# A minibinder for ferrous iron transport protein A, mutation by mutation

Our target is the bacterial ferrous iron transport protein A.

Target sequence: MEGRVVLLNGDMVGVRLNDSSYSVFRMIDQLKQVPVEIGDSFIGSLSTTGPQLLLHCRTQQWVEVRIKLARSQIAAKTKRFIRSSTPRLAH

Starting binder, our first baseline: MSAALAALKKVMAEMRRLAAEFAKKNKKLSNALKSGADVLEKRLRRDGGTVSETTVIEVESVLRTGIEYAGREKLRKLERLVEELRREFAREQ

Here is the predicted structure of the unmutated complex.
Amino acid sequence: MEGRVVLLNGDMVGVRLNDSSYSVFRMIDQLKQVPVEIGDSFIGSLSTTGPQLLLHCRTQQWVEVRIKLARSQIAAKTKRFIRSSTPRLAH
Amino acid sequence: MSAALAALKKVMAEMRRLAAEFAKKNKKLSNALKSGADVLEKRLRRDGGTVSETTVIEVESVLRTGIEYAGREKLRKLERLVEELRREFAREQ
């Protein structure tokens, strides 16, 4: 399953999935050196909450994450979920 | 060494072997397999040589991604090793 980054807030990443739903994940600190940008693609188990390894396609690096919101059909809920989370990482 | 740990080491070794096999044929798959083995090795060291359920879930996720890149045929041995890892992990719980 592939997701394209459409939202970023600190270590929180919002992706749009192929079925036009959204998922949100938090990047784990040990992977903070992987630069993530809007438009990047991630591949992996994006529709299952909890700990996952996702492939960051531009760098070909695996990123340890926690899926927080899976397959939300509502873009506004996805935005609010990302905005309500306090960033934990500084770059 | 536990049976789950031995199974995980076999998985990582097969990932590295496949990465070498695909180095010229499918660079994306090769890079992903090598990076995956490296991340799993670092996780294992962080966990003190203990195989966690999180690690098993992550290995299964890497296999699923590899199948998307290369198809199941080339990854059949890796798939069997990952199934063995899940069985040995379950037996130790």

All the structures and outcomes here are computed, so experiments might tell a different story.

## K28I

We begin with the binder's Lys28, in helix 2, which rests against the target's Gln60. With isoleucine there, the prediction is essentially level, and the baseline stays. The variant has no reliable pose, so we cannot say what becomes of that contact.

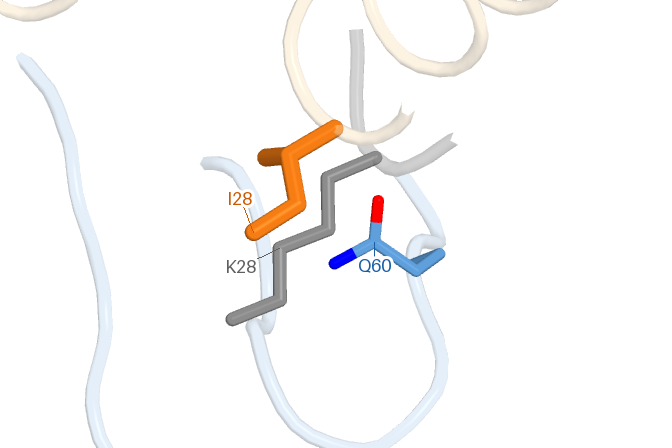
K28I near the target's Gln60, with the old side chain in gray, the new one in orange and target residues in blue. Only one of the repeated predictions is pictured each time, with dashes for its possible hydrogen bonds; the text goes by what most predictions agree on, which may be fewer bonds.

## A32W

Farther along helix 2, Ala32 hydrogen-bonds through its backbone to the target's Trp62. Putting tryptophan in its place is predicted to impair binding. The pose is uncertain, but a large ring may be hard to accommodate where the backbone approaches so closely.

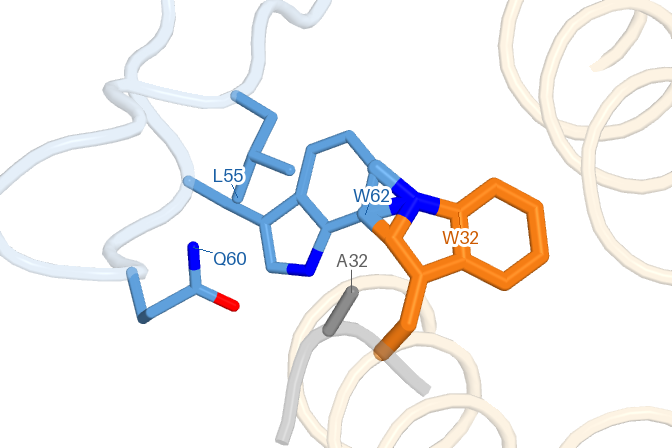
A32W with the target's Leu55, Gln60 and Trp62.

## A32G and E58R

Now Ala32 becomes glycine, while Glu58, which lies against the target's Leu53 from helix 3, becomes arginine. The pair comes out behind in the prediction, with no dependable pose. Glycine could loosen the helix, or the charge reversal could be unwelcome; we cannot separate them.

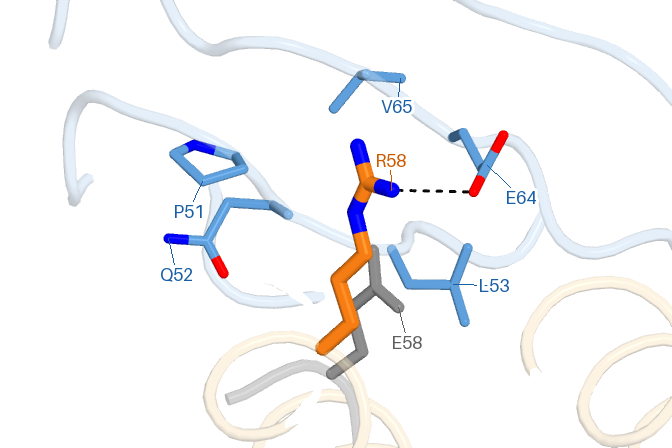
E58R with the target's Pro51, Gln52, Leu53 and Glu64.

## T54I and Y69L

Both mutations are in helix 3, where Thr54 grazes the target's Pro51 and Tyr69 packs against its Leu55. This variant comes out far ahead in the prediction and becomes the baseline.

Ile54 and Leu69 only brush those same partners, so look at their surroundings. The binder's Ile57 now packs on Pro51, and its Ser61 hydrogen-bonds to the target's Gln52. Binder Ser35 trades a hydrogen bond to the backbone of the target's Trp62 for one to its side chain, and Lys28 leaves the target's Gln60. Perhaps the helices seat better, though neither mutation can take the credit alone.

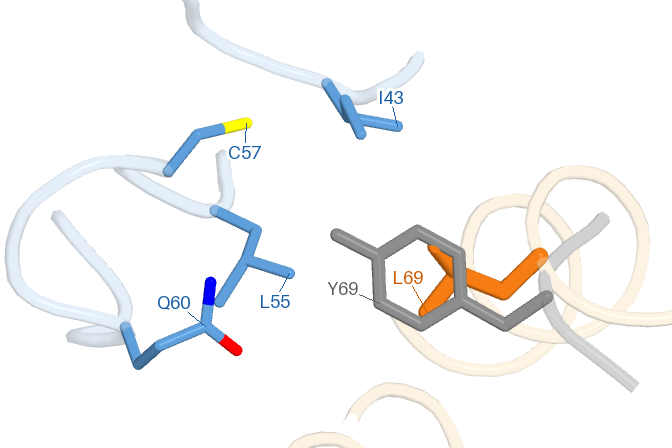
Y69L with the target's Ile43, Leu55, Cys57 and Gln60.

## E60Q and E68F

Staying in helix 3, Glu60 has no lasting target contact, and Glu68 hydrogen-bonds to the backbone of the target's Met1. Together, the mutations are predicted to improve binding, and we carry both forward. Gln60 still has no steady partner, while Phe68 packs against the target's Met1 and Ile43. Covering those nonpolar side chains is a plausible explanation, although removing negative charge may contribute too.

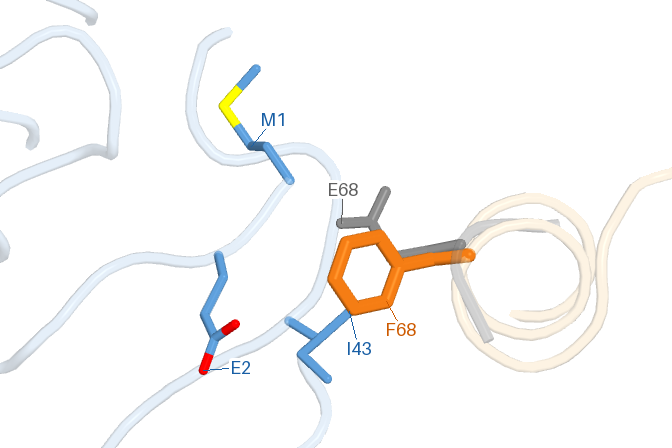
E68F with the target's Met1, Glu2 and Ile43.

## A32Y and E58L

We return to Ala32, with its backbone bond to the target's Trp62, and Glu58, which touches the target's Leu53 and lies near the like charge of its Glu64. Tyrosine and leucine here fall far behind in the prediction, and no pose is trustworthy. Any relief of charge repulsion seems outweighed, perhaps by crowding at position 32.

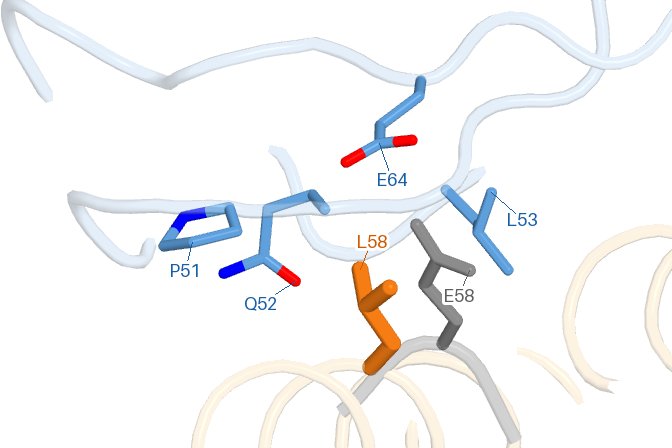
E58L with the target's Pro51, Gln52, Leu53 and Glu64.

## F68W and L69K

The binder's Phe68 covers the target's Met1 and Ile43, and Leu69 lightly touches Ile43 and Leu55. Changing them to tryptophan and lysine is predicted to impair binding severely. Without a reliable pose, we can only suggest that the larger ring fits poorly, or that a charge is costly beside this nonpolar patch.

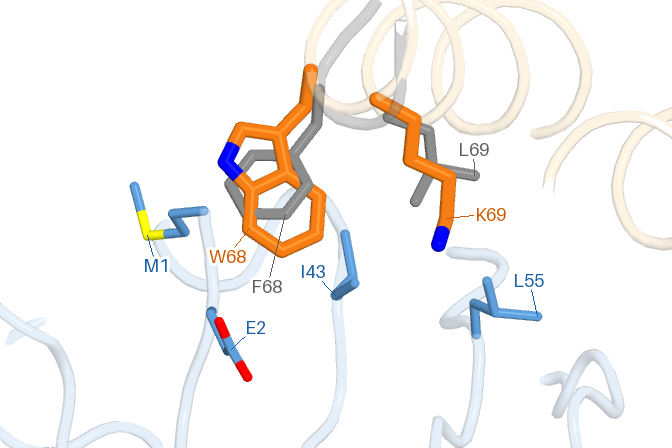
F68W and L69K laid onto the earlier design's pose, with the target's Met1, Glu2, Ile43 and Leu55.

## R64S and F68K

In helix 3, Arg64, which skims the target's Ser45, becomes serine, and Phe68, on Met1 and Ile43, becomes lysine. The prediction puts this variant far behind.

Ser64 has no steady contact, and Lys68 hardly reaches Ile43. Although the binder's Ile54 gains packing on the target's Pro51, Val39 loses its contact with Trp62, and Ser61 its bond to the Leu53 backbone. Losing the aromatic cover is a likely cost, but it is not tested alone.

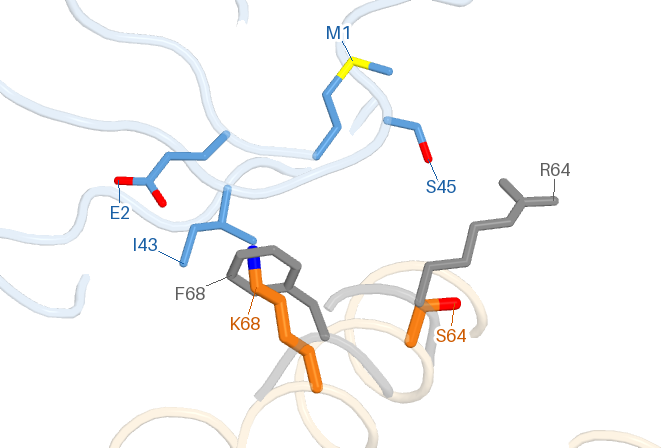
F68K and R64S with the target's Met1, Glu2, Ile43 and Ser45.

## S61H and R64G

Ser61, in the middle of helix 3, hydrogen-bonds to the target's Gln52 and the backbone of Leu53, and also packs against Leu53. It becomes histidine, while Arg64, at the edge of the target's Ser45, becomes glycine. Predicted binding is greatly impaired, and the pose is unresolved. Histidine may be too large for the serine's niche, and glycine may weaken the helix.

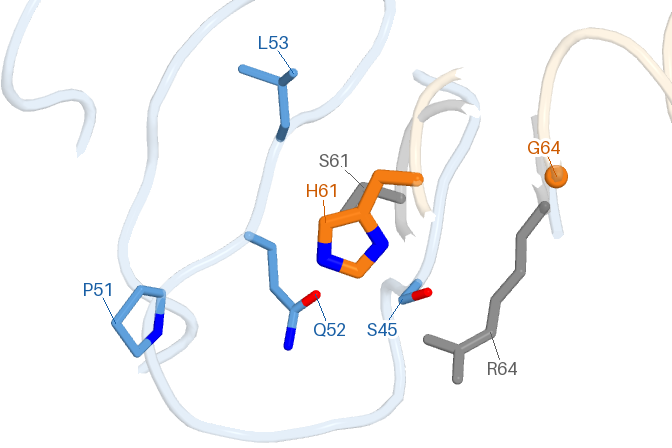
S61H and R64G with the target's Ser45, Pro51, Gln52 and Leu53.

## V62A

Next door, the binder's Val62 packs against the target's Trp62. Trimming it to alanine leaves the design far behind in the prediction. Ala62 still touches the ring, but binder Ser35 loses its hydrogen bond to it, and binder Thr65 comes off the target's Leu55. Valine's branches probably fill space that keeps the neighboring contacts in register.

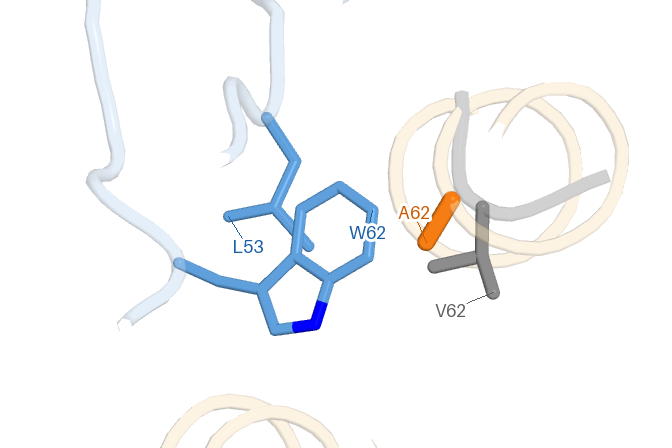
V62A with the target's Leu53 and Trp62.

## I57F

Ile57, in helix 3, sits on the target's Pro51. Phenylalanine here is predicted to impair binding sharply. The ring finds no stable contact, and the binder's Ser61 loses its hydrogen bonds to the target's Gln52 and Leu53. Both side chains are hydrophobic, so shape seems to matter, with consequences a helical turn away.

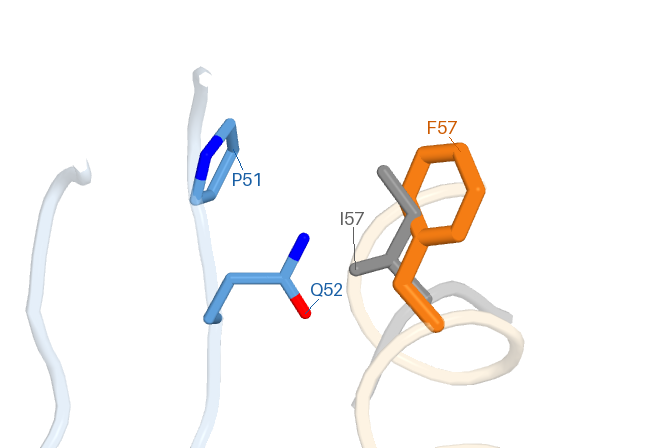
I57F with the target's Pro51 and Gln52.

## S61E

This time Ser61, bonded to the target's Gln52 and Leu53 backbone, changes alone, to glutamate. The variant comes out far behind in the prediction and cannot be placed with confidence. As with histidine, a larger side chain probably cannot reproduce the short reach of serine's hydroxyl, and burying a charge would add to the cost.

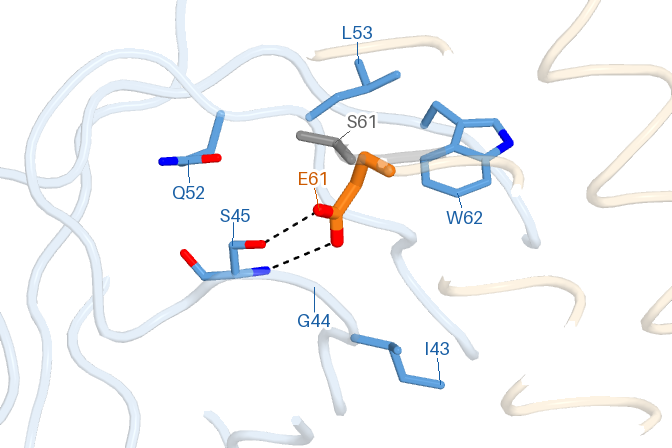
S61E with the target's Ile43, Gly44, Ser45, Gln52, Leu53 and Trp62.

## V39N and L69A

From helix 2, Val39 packs against the target's Leu53 and Trp62; from helix 3, Leu69 brushes its Ile43 and Leu55. Asparagine and alanine together are predicted to impair binding heavily. No dependable pose emerges. Both mutations remove nonpolar surface facing the target, so either could be responsible.

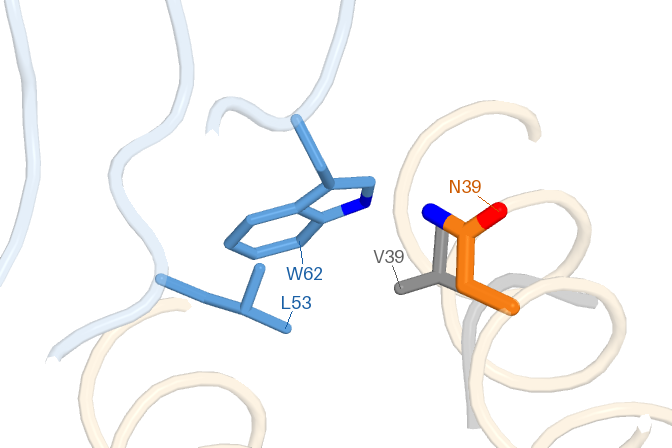
V39N laid onto the earlier design's pose, with the target's Leu53 and Trp62.

## R43K

The binder's Arg43, in helix 2, forms a salt bridge with the target's Glu64. Lysine leaves predicted binding about where it was, and we keep arginine. The salt bridge survives, and binder Ile54 picks up packing on the target's Pro51. Apparently either positive side chain serves.

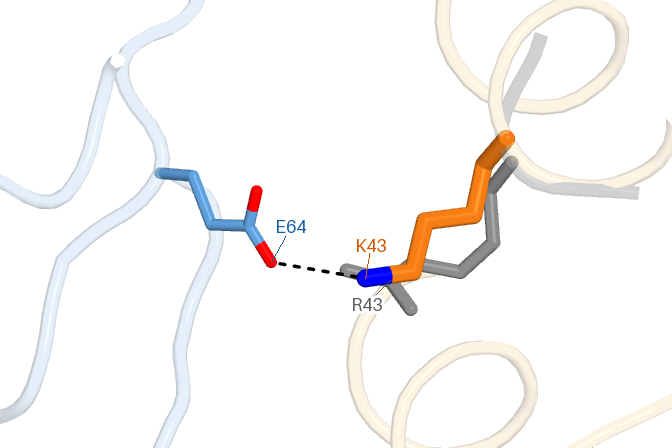
R43K with the target's Glu64.

## V39I and I57T

Val39, against the target's Leu53 and Trp62, grows to isoleucine, while Ile57, on its Pro51, shrinks to threonine. In the prediction, the pair lands far behind. Ile39 keeps the same partners, but Thr57 only grazes the target's Pro51 and Gln52. Weaker packing at position 57 is the visible suspect, though extra bulk at 39 could also hurt.

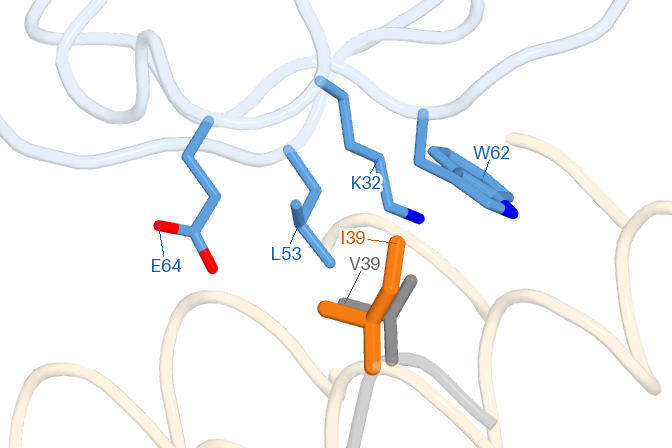
V39I with the target's Lys32, Leu53, Trp62 and Glu64.

## T65V

Thr65, in helix 3, nestles among the target's Ile43, Leu55 and Trp62. Valine comes out ahead in the prediction, giving us a new baseline. It packs against exactly the same residues. The shape is nearly unchanged, but a methyl replaces a hydroxyl, which probably spares the cost of burying a polar group in a hydrophobic site.

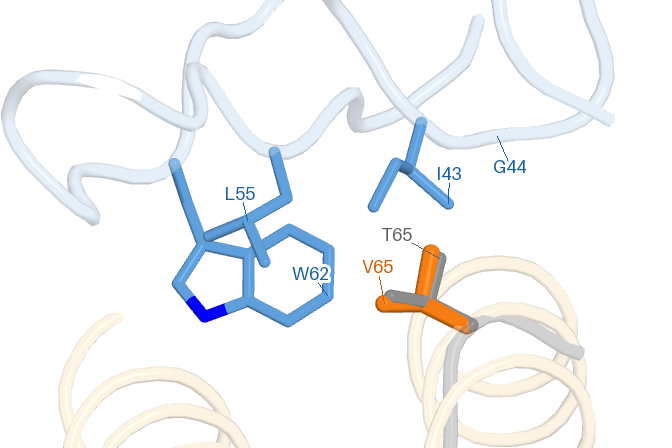
T65V with the target's Ile43, Gly44, Leu55 and Trp62.

## R43W

Now Arg43, the binder's partner for the target's Glu64, becomes tryptophan. This is predicted to impair binding by a wide margin. The ring packs on the target's Leu53 and Glu64, but the salt bridge is gone. Binder Val39 also loses the target's Trp62, and Ser61 its bond to the Leu53 backbone. Since lysine is tolerated, the lost charge and the rigid bulk are both plausible causes.

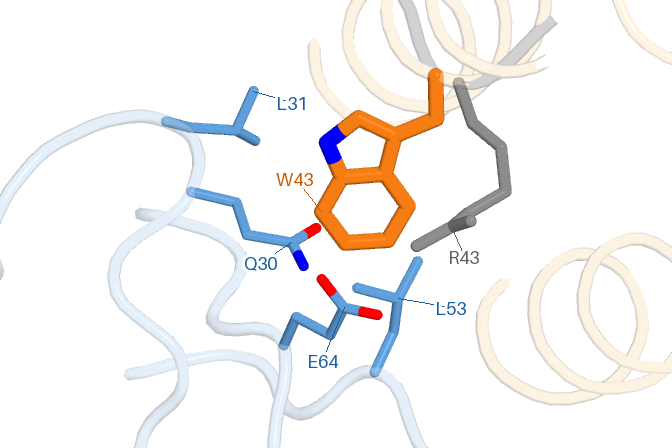
R43W with the target's Gln30, Leu31, Leu53 and Glu64.

## K25E and E84Q

Lys25 lies in a binder loop and Glu84 in helix 4, and neither has a persistent target contact. The prediction is much the same after both mutations, so the baseline stands. The new residues make no steady contact either, which probably explains why their charges matter so little.

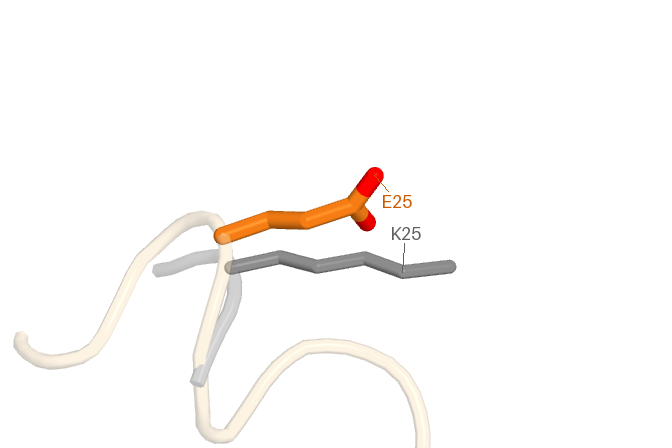
K25E, with no target residue close enough to be drawn.

## A32M and V65Y

Ala32, backbone-bonded to the target's Trp62, becomes methionine, and the binder's Val65, among the target's Ile43, Leu55 and Trp62, becomes tyrosine. This variant comes out behind in the prediction.

Met32 keeps the backbone bond and adds packing on Trp62, and Tyr65 keeps valine's partners, but the binder shifts. Its Lys28 returns to the target's Gln60, its Ser35 moves from Trp62 to hydrogen-bond and pack with Gln61, and its Val39 leaves Leu53 and Trp62. The added bulk seems to be accommodated at the expense of central packing.

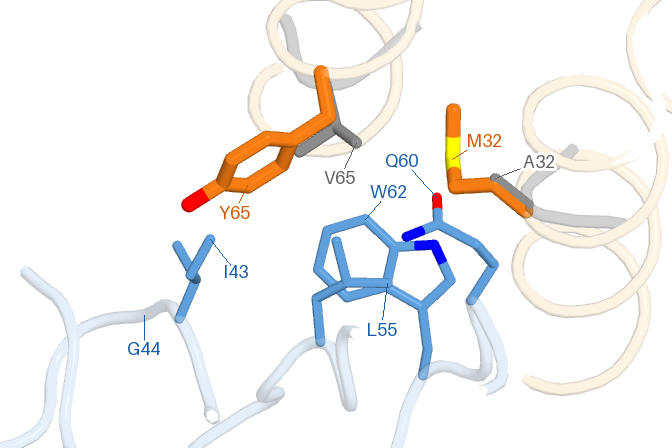
V65Y and A32M with the target's Ile43, Gly44, Leu55, Gln60 and Trp62, the old binder laid onto the new pose.

## What this target wants from a binder

The best design carries T54I, E60Q, T65V, E68F and Y69L. It comes out far ahead of the start in the prediction, with a confidently modelled interface.

Final binder: MSAALAALKKVMAEMRRLAAEFAKKNKKLSNALKSGADVLEKRLRRDGGTVSEITVIEVQSVLRVGIFLAGREKLRKLERLVEELRREFAREQ

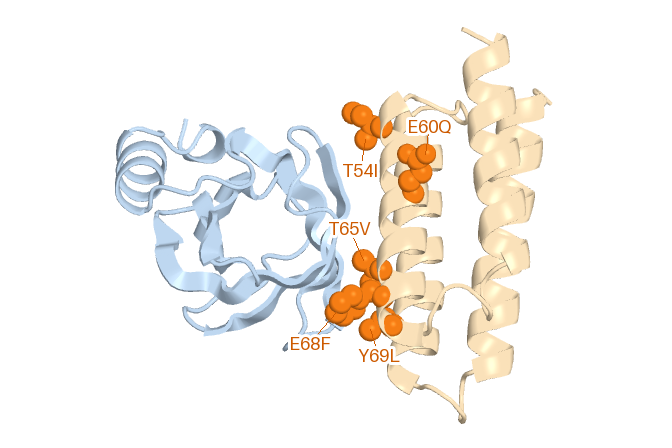
The whole final complex, with the target pale blue, the binder pale orange and the side chains that differ from the start as orange spheres.

The predictions favor closely fitted nonpolar side chains on helices 2 and 3, laid across the target's strands. Binder Val39, Val62 and Val65 surround the target's Trp62 and, between them, reach its Ile43, Leu53 and Leu55. On either side, binder Ile57 covers Pro51 and Phe68 covers Ile43. Ile54 and Leu69 are favored as a pair, despite their light contacts.

The favored polar contacts are just as specific. A small serine at binder position 61 bonds to the target's Gln52 and Leu53 backbone, while Ser35 and the backbone of Ala32 bond to its Trp62. Binder Arg43 and Arg46 form salt bridges with the target's Glu64, and lysine does about as well at 43. Binder Glu58 stays on Leu53 despite the nearby like charge, though its replacements are never tested alone.

The predictions argue against large rings at binder positions 32, 43 and 57, a bigger side chain at 61, and trimming Val62. Less directly, because those mutations come in pairs, they discourage polar or charged residues at 39, 57, 68 and 69, and extra bulk at 65. Above all, they favor side chains that match the space available and leave the neighboring contacts intact.